# Fitting a minibinder to a minor capsid protein

The binder covers a mixed surface on the minor capsid protein from Coriobacteriia: a partly hydrophobic N-terminal segment, a strand surface bearing aromatic and charged side chains, and the loops around them. The target sequence shown may be a single domain of the protein. Every structure here is a model, and every binding verdict is a prediction computed from a modeled interface rather than a measurement.

Target sequence: MLQIPKRALPSTAAVRVPLEGDYGGEFAEPVAIGHVRYEKAAGIRRTDYQLQDGTTGIVFIDAVNSEGAFEVPASSMVSIDGAPEVCVNACHPREQFAGRVHHWELEVR

Starting design, an 88-residue minibinder: RRRYFDLDFPPASDRRYRRLFRRPGGRAIYDYMERLAARNGGDLTDEDMREVNRRIRALDDDFLDDYAELVRNSPVIAMMFEEVDEDQ

This is the structural model for those sequences.
């Protein structure tokens, strides 16, 4: 199956994943995911799923072509190319075969 | 034999995507892309995508109309078939 090509993934994401603990608001050290793509919700043509309330955009992460790709949990903070952070509302793994992820779509706000 | 379009992601679940690339012309394009991607670990080069898009543009008008509609409505398909403009 075809992957999302690197030329369509021009951005880098800096991701801060929430730490598990007794109190909210703690995050792991930032990690980078290279070759991602951010699309504003207003510019996104209709997709096969309904976006959650407050979603301002979608971040596309390719399982093969995005350097350092991983499943980014909800409530993570994400900065695209050094922009102010957005918060992950939902992470949608899109599978190629049962259990094999083709790419992730992060709804962000 | 591997199952075409038996994938759980938005482009593969779209009935128009599945139906389009099961037509004889579309099926040939899909098989060609799959062979290229298998050599490159799931990625296609810029030159590969230019050739794929050239072959798509050579298909009949009914295919091209349905393809254009699909690309307009699926950002993932638009990204997968995006080619770099040589004028850049």
């Amino acid at each position: 199956m075809l992957q999302i090509p690197k030329r369509a993934l021009p951005s880098t994401a800096a991701v801060r994943v929430p730490l598990e603990g007794d109190y909210g608001g703690e995050f792991a050290e930032p990690v980078a995911i290279g070759h991602v793509r951010y699309e504003k919700a207003a510019g996104i043509r209709r997709t096969d799923y309904q976006l959650q309330d407050g979603t301002t955009g979608i971040v596309f992460i390719d399982a093969v072509n995005s350097e350092g790709a991983f499943e980014v949990p909800a409530s993570s903070m994400v900065s695209i190319d050094g922009a102010p952070e957005v918060c992950v509302n939902a992470c949608h793994p899109r599978e190629q075969f049962a259990g094999r992820v083709h790419h992730w779509e992060l709804e962000v706000r | 034999r591997r199952r075409y379009f038996d994938l759980d992601f938005p482009p593969a679940s779209d009935r128009r995507y599945r139906r389009l690339f099961r037509r004889p012309g579309g099926r040939a394009i899909y098989d060609y892309m799959e062979r290229l991607a298998a050599r490159n670990g799931g990625d296609l080069t810029d030159e590969d995508m230019r050739e794929v898009n050239r072959r798509i543009r050579a298909l009949d008008d009914d295919f091209l109309d349905d393809y254009a509609e699909l690309v307009r409505n699926s950002p993932v398909i638009a990204m997968m078939f995006e080619e770099v403009d040589e004028d850049q």

All swaps are in the binder. Each design is built from and compared with the reference, meaning the best design so far.

## The rim and the strand surface

Quick check on arginine 72 to glutamate: predicted gain, loss, or wash?

Result: Loss. Binder Arg72, in the fourth helix, only grazes target Arg45, and with glutamate the model cannot place the binder reliably. An acid near an arginine might look attractive, so this contact does not explain the loss. The starting design remains the reference.

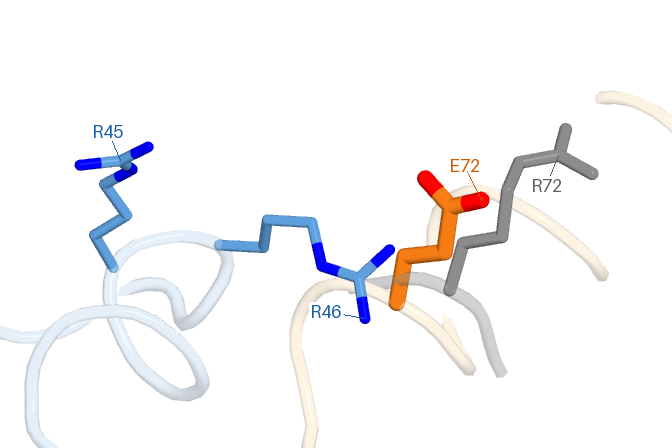
Arginine 72 to glutamate near target Arg45 and Arg46, with the old side chain gray, the new one orange and target residues blue. Throughout, dashed lines are the polar contacts of just the one model drawn; the text goes by what most predictions agree on, which may be fewer bonds.

How does the aspartate 43 to leucine design stack up against the reference on predicted binding?

Result: Behind it. Binder Asp43 sits in a loop that brushes target Pro5, Lys6 and Asn65. With leucine, no dependable binding arrangement emerges. A bulky, oily side chain may be a poor match for this mostly polar rim.

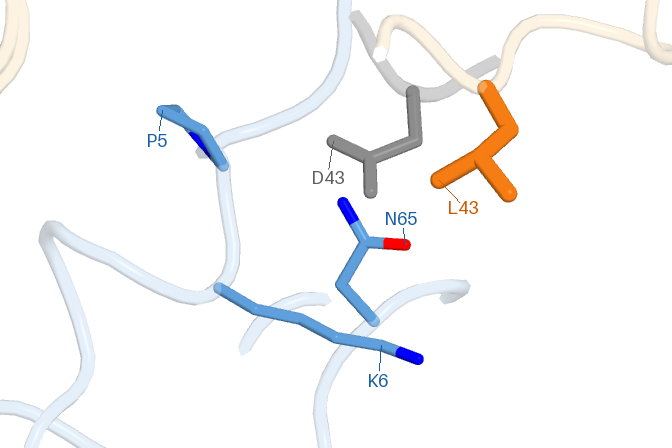
Aspartate 43 to leucine, laid onto the earlier design's pose, with target Pro5, Lys6 and Asn65.

Consider aspartate 43 to threonine. Does it raise, lower, or preserve predicted binding?

Result: Roughly preserves it. Threonine makes no lasting target contact, and the binder shifts: its Phe5 settles on target Leu2 while its Met49 leaves target Arg7. A small polar residue seems tolerable here even without a charge, but the reference keeps aspartate.

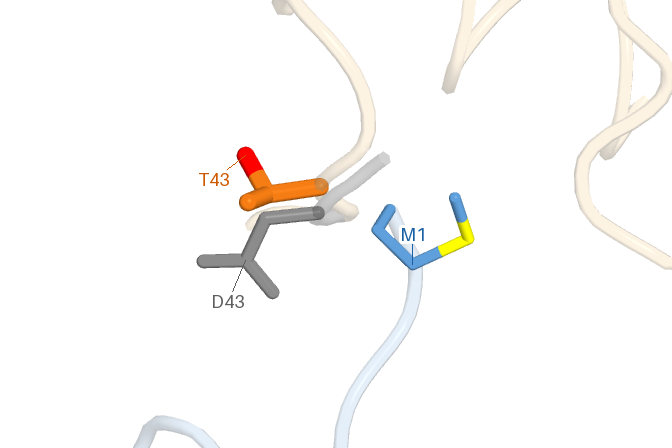
Aspartate 43 to threonine, with the old binder laid onto the new pose and target Met1 drawn.

What is the predicted effect of proline 75 to isoleucine on binding?

Result: Negative. Binder Pro75, in the fifth helix, rests against target Phe60, whereas the isoleucine design has no trustworthy placement. Both residues are nonpolar, which suggests that proline's compact ring or restricted backbone matters here.

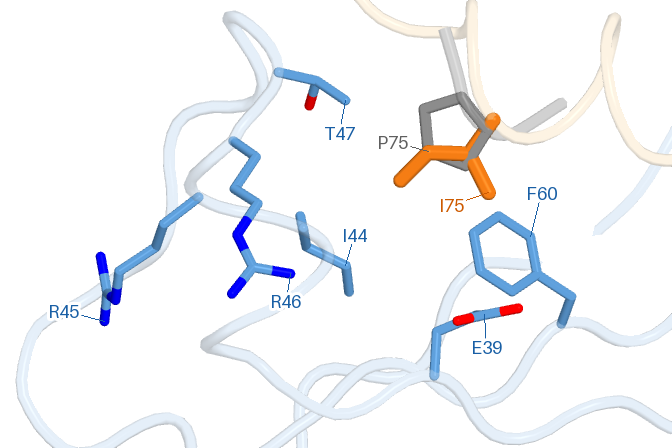
Proline 75 to isoleucine among target residues including Ile44, Thr47 and Phe60.

What is the verdict on proline 10 to histidine: a help, a hindrance, or neither for predicted binding?

Result: Neither, really. This loop position has no stable target contact with either residue. The binder shifts and its Phe9 slips off target His102, at no evident net cost. The reference keeps proline.

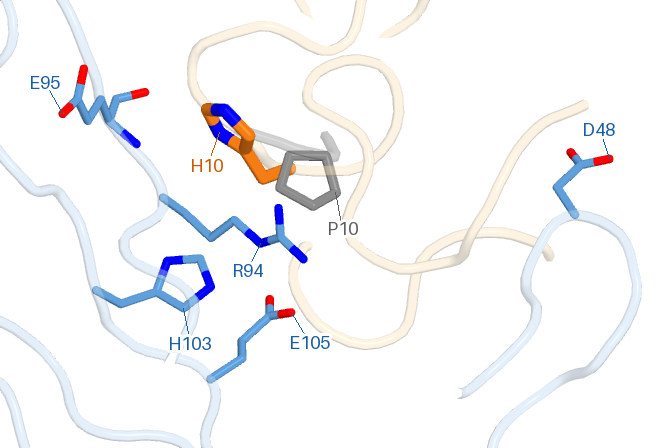
Proline 10 to histidine with target Asp48, Arg94, Glu95, His103 and Glu105.

Claim: the glutamate 83 to arginine design and the reference are predicted to bind about equally. True or false?

Result: False; the new design is predicted to bind worse. Glu83, in the binder's tail, lightly touches target Arg7, and the swap leaves the binder's placement uncertain. Reversing the charge plausibly turns a mild attraction into repulsion.

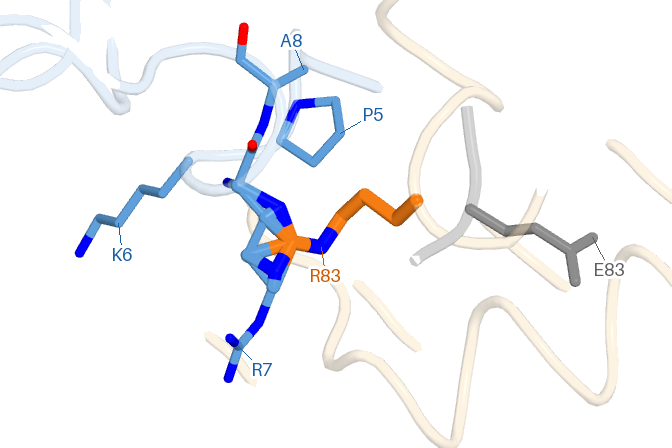
Glutamate 83 to arginine beside target Pro5, Lys6, Arg7 and Ala8.

## The target loops around Asp48 and Phe97

Quick check on aspartate 14 to arginine together with valine 71 to isoleucine: predicted gain, loss, or wash?

Result: A large gain, and both swaps enter the reference. Binder Asp14, in the first helix, lies close to the likewise negative target Asp48. Arg14 removes that pairing without forming a lasting contact itself, and position 71, in the fourth helix, has none before or after.

Binder Ala12 now meets target Asp48, binder Arg3 reaches target Phe97, and binder Leu7 takes over from Phe9 against target His102. Relief of charge repulsion is a reasonable inference, but neither swap is tested alone, so the credit belongs to the pair.

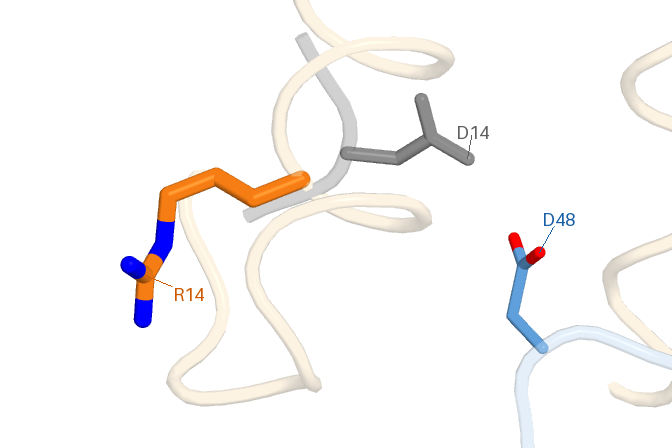
Aspartate 14 to arginine with target Asp48.

How does a design with proline 10 to serine and arginine 72 to lysine compare with the reference on predicted binding?

Result: Behind it. Before and after, binder position 10 only skims target Asp48, and binder position 72 only skims target Thr47. These contacts reveal neither the cause nor which swap is responsible.

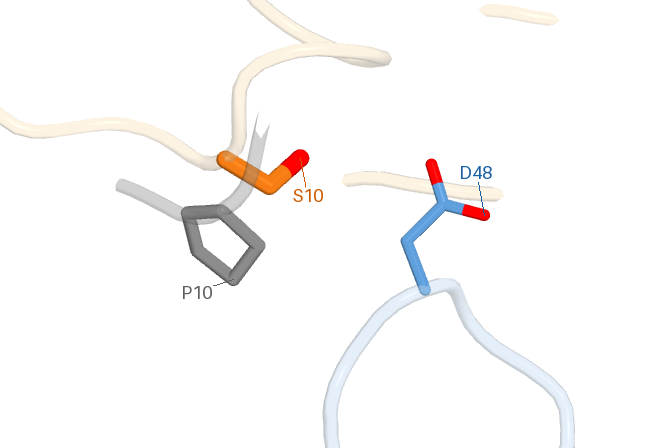
Proline 10 to serine with target Asp48.

Consider arginine 3 to lysine. Does it raise, lower, or preserve modeled binding?

Result: Lowers it. Either residue, in the binder's N-terminal loop, lies against target Phe97. Elsewhere, binder Asp8 gains contact with target Arg94, but binder Glu34 loses its hydrogen bond to the backbone of target Met1. That loss may contribute, and arginine's flat tip may suit an aromatic ring better.

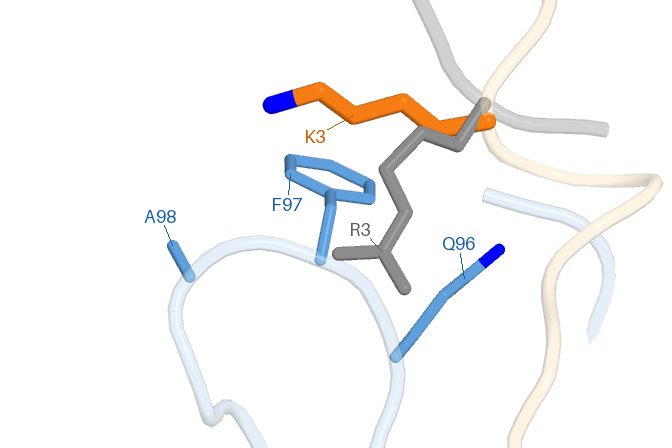
Arginine 3 to lysine beside target Gln96, Phe97 and Ala98.

What is the predicted effect on binding of alanine 38 to glutamate plus arginine 72 to lysine?

Result: Negative. Binder position 38, in the second helix, has no persistent target contact either way, and position 72 still grazes target Thr47. Binder Arg16, Gly42 and Leu44 gain contacts, but binder Tyr30 comes off target Leu2 and binder Pro75 off target Ile44. The lost packing may outweigh the gains, though neither swap can be singled out.

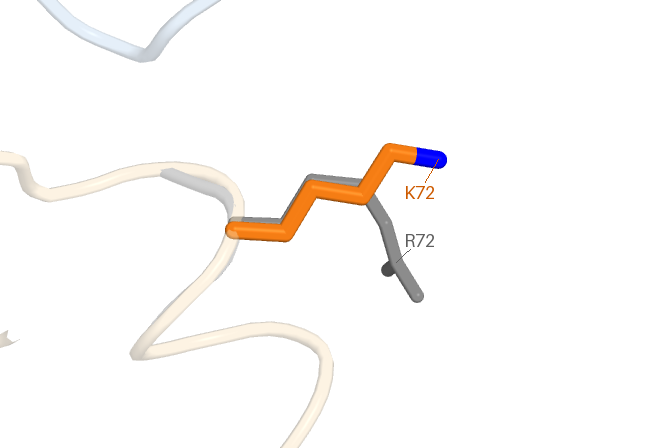
Arginine 72 to lysine, with no target residue close enough to draw.

What is the verdict on proline 10 to serine alone: a help, a hindrance, or neither for predicted binding?

Result: A hindrance. The faint contact between this loop position and target Asp48 disappears, as do the hydrogen bonds from binder Ser13 to that aspartate. Binder Asp43 also leaves target Lys6. Serine may position the neighboring helix less well, although histidine's neutral result in the starting design argues against a strict need for proline.

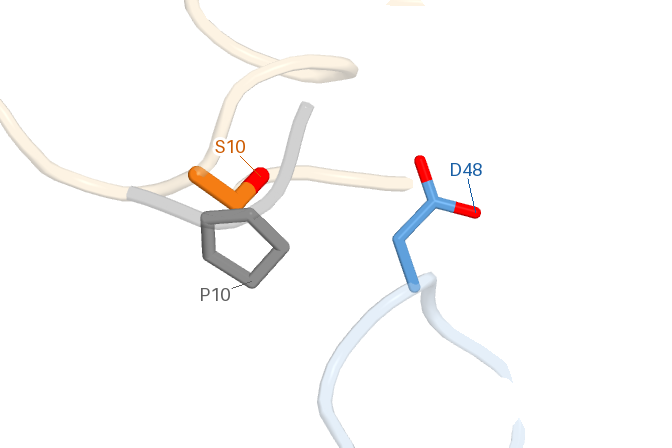
Proline 10 to serine, shown with target Asp48.

## The target's N-terminal segment

Claim: the methionine 49 to arginine design and the reference have about equal predicted binding. True or false?

Result: False; predicted binding is weaker. Binder Met49, in the third helix, leans on target Arg7. Arginine instead lies against target Leu2 and hydrogen-bonds to the backbone of target Gln3. Among other rearrangements, binder Tyr30 and Met33 both lose their hold on target Leu2. A charged side chain is probably a poor substitute for that hydrophobic cover.

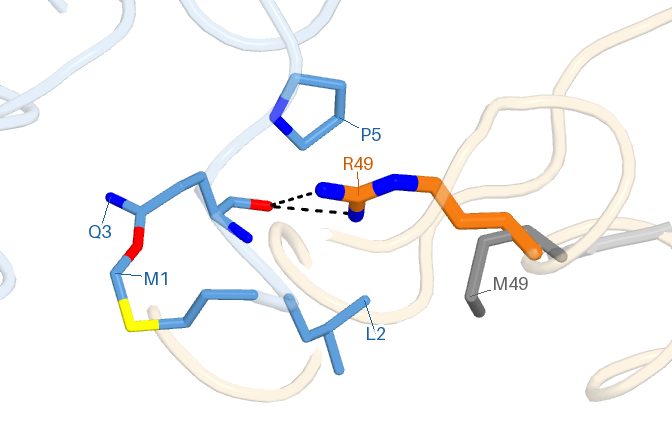
Methionine 49 to arginine, with the old binder laid onto the new pose, near target Met1, Leu2, Gln3 and Pro5.

## The binder's fifth helix and the surrounding rim

Quick check on isoleucine 77 to alanine: predicted gain, loss, or wash?

Result: Gain, and Ala77 joins the reference. Neither residue at this fifth-helix position keeps contact with the target, so the contacts offer no explanation. Alanine favors helices and might steady the one carrying binder Pro75, Val76, Met79 and Met80, but that is conjecture.

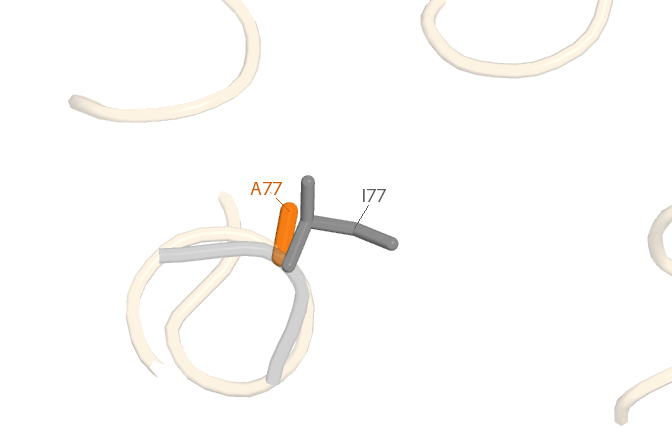
Isoleucine 77 to alanine, with no target residue near enough to draw.

How does the serine 74 to asparagine design stack up against the reference on predicted binding?

Result: Ahead of it, so Asn74 is carried forward. In the loop just before the fifth helix, serine has no regular target partner, while the longer asparagine just reaches target Tyr49. Binder Leu7 gains packing against target Met1, and binder Ser13 against target Asp48. Binder Pro10 and Met79 ease away from target Asp48 and Ala8, respectively. The benefit may come from this wider adjustment.

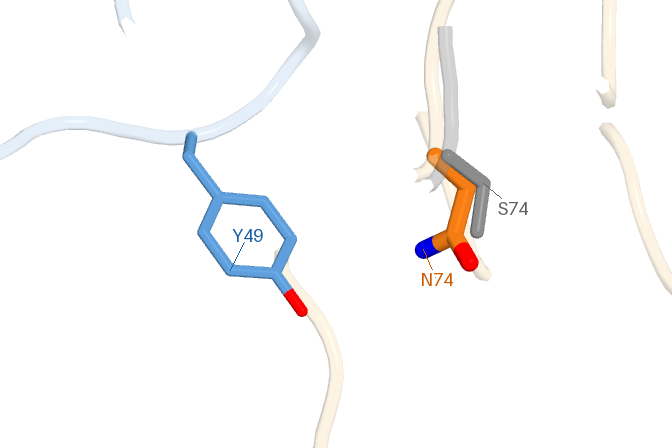
Serine 74 to asparagine beside target Tyr49.

Consider aspartate 6 to phenylalanine with arginine 16 to isoleucine. Does the pair raise, lower, or preserve predicted binding?

Result: Lowers it sharply. Binder Asp6, in the N-terminal loop, makes only glancing contacts, whereas phenylalanine presses against target Gln96 and His102. Its neighbors lose out: binder Phe5 leaves target Leu2, and binder Leu7 trades target Met1 and His102 for Ala98. In the first helix, isoleucine forfeits the salt bridge from binder Arg16 to target Asp48. Either disruption could be costly, and this design cannot separate them.

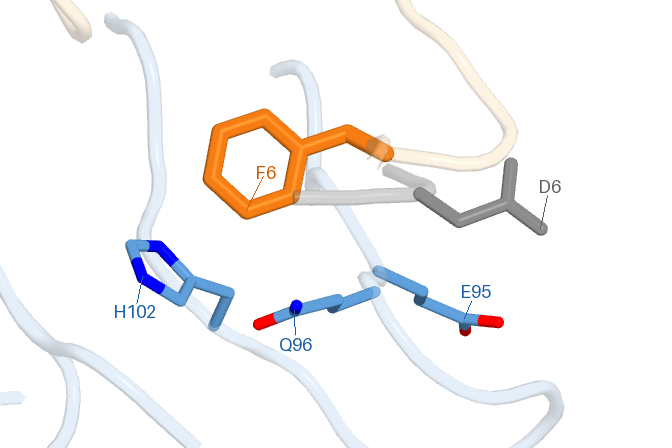
Aspartate 6 to phenylalanine with target Glu95, Gln96 and His102.

What is the predicted effect on binding of aspartate 43 to glycine plus asparagine 74 to glutamine?

Result: Strongly negative. Binder Gln74 improves on asparagine's light touch, packing against target Tyr49 and hydrogen-bonding to it. Glycine, however, gives up binder Asp43's packing against target Lys6 and its hydrogen bond to that residue's backbone. Binder Tyr30 also releases target Leu2, and binder Leu7 releases target Met1. A looser grip on the target's N-terminal segment may be the cause, though neither swap is isolated.

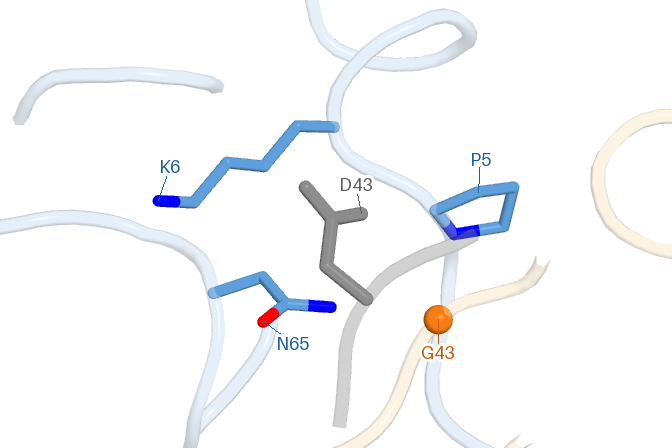
Aspartate 43 to glycine with target Pro5, Lys6 and Asn65.

What is the verdict on asparagine 73 to glutamate: a help, a hindrance, or neither for predicted binding?

Result: A hindrance. Binder Asn73, in the fourth helix, rests against target Asp48, and their backbones share a hydrogen bond. Glutamate keeps that bond and adds another to the same backbone, but brings a negative charge close to the aspartate. Binder Leu7 also loses target Met1. Repulsion probably outweighs the added bond, and the reference is unchanged.

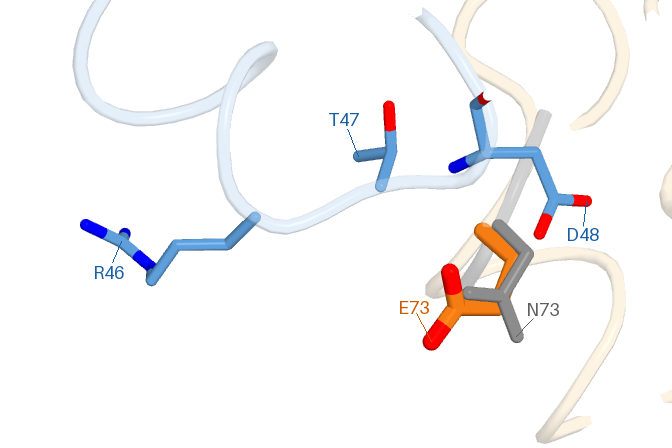
Asparagine 73 to glutamate beside target Arg46, Thr47 and Asp48.

## The whole interface

The best design carries aspartate 14 to arginine, valine 71 to isoleucine, serine 74 to asparagine and isoleucine 77 to alanine. It is predicted to bind far better than the starting design, and its interface is modeled with confidence.

Final sequence: RRRYFDLDFPPASRRRYRRLFRRPGGRAIYDYMERLAARNGGDLTDEDMREVNRRIRALDDDFLDDYAELIRNNPVAAMMFEEVDEDQ

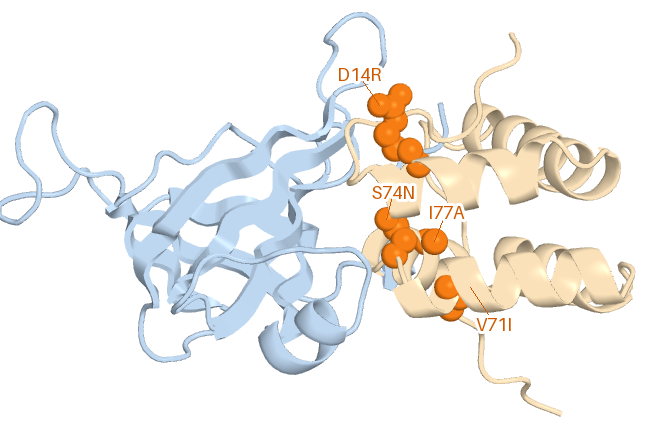
The whole final complex, with the target pale blue, the binder pale orange and side chains that differ from the start as orange spheres.

What does this target want from a binder?

The predictions favor hydrophobic cover in two places. Binder Pro75, Val76 and Met79 gather on target Phe60, with proline preferred to isoleucine at 75. Binder Phe5, Tyr30, Met33 and Met80 surround target Leu2, and several weaker designs lose part of that cover. Apart from Pro75, these roles are read from modeled contacts rather than direct swaps.

Around those patches, the predictions favor complementary polar groups. Target Asp48 takes hydrogen bonds from binder Ser13 and Asn73 and a salt bridge from binder Arg16. The target's basic side is met by acids: binder Asp43 at target Lys6, binder Asp46 at target Arg7, and binder Glu82 at target Arg37. Single swaps also support arginine at binder position 3, methionine at 49, asparagine at 74 and alanine at 77.

The predictions disfavor acids close to target Asp48, an arginine at binder position 83 beside target Arg7, and, in the binder, serine at 10, leucine at 43 and glutamate at 72. They also caution against judging a swap by its own new contacts, since a side chain can gain a partner while its neighbors lose theirs.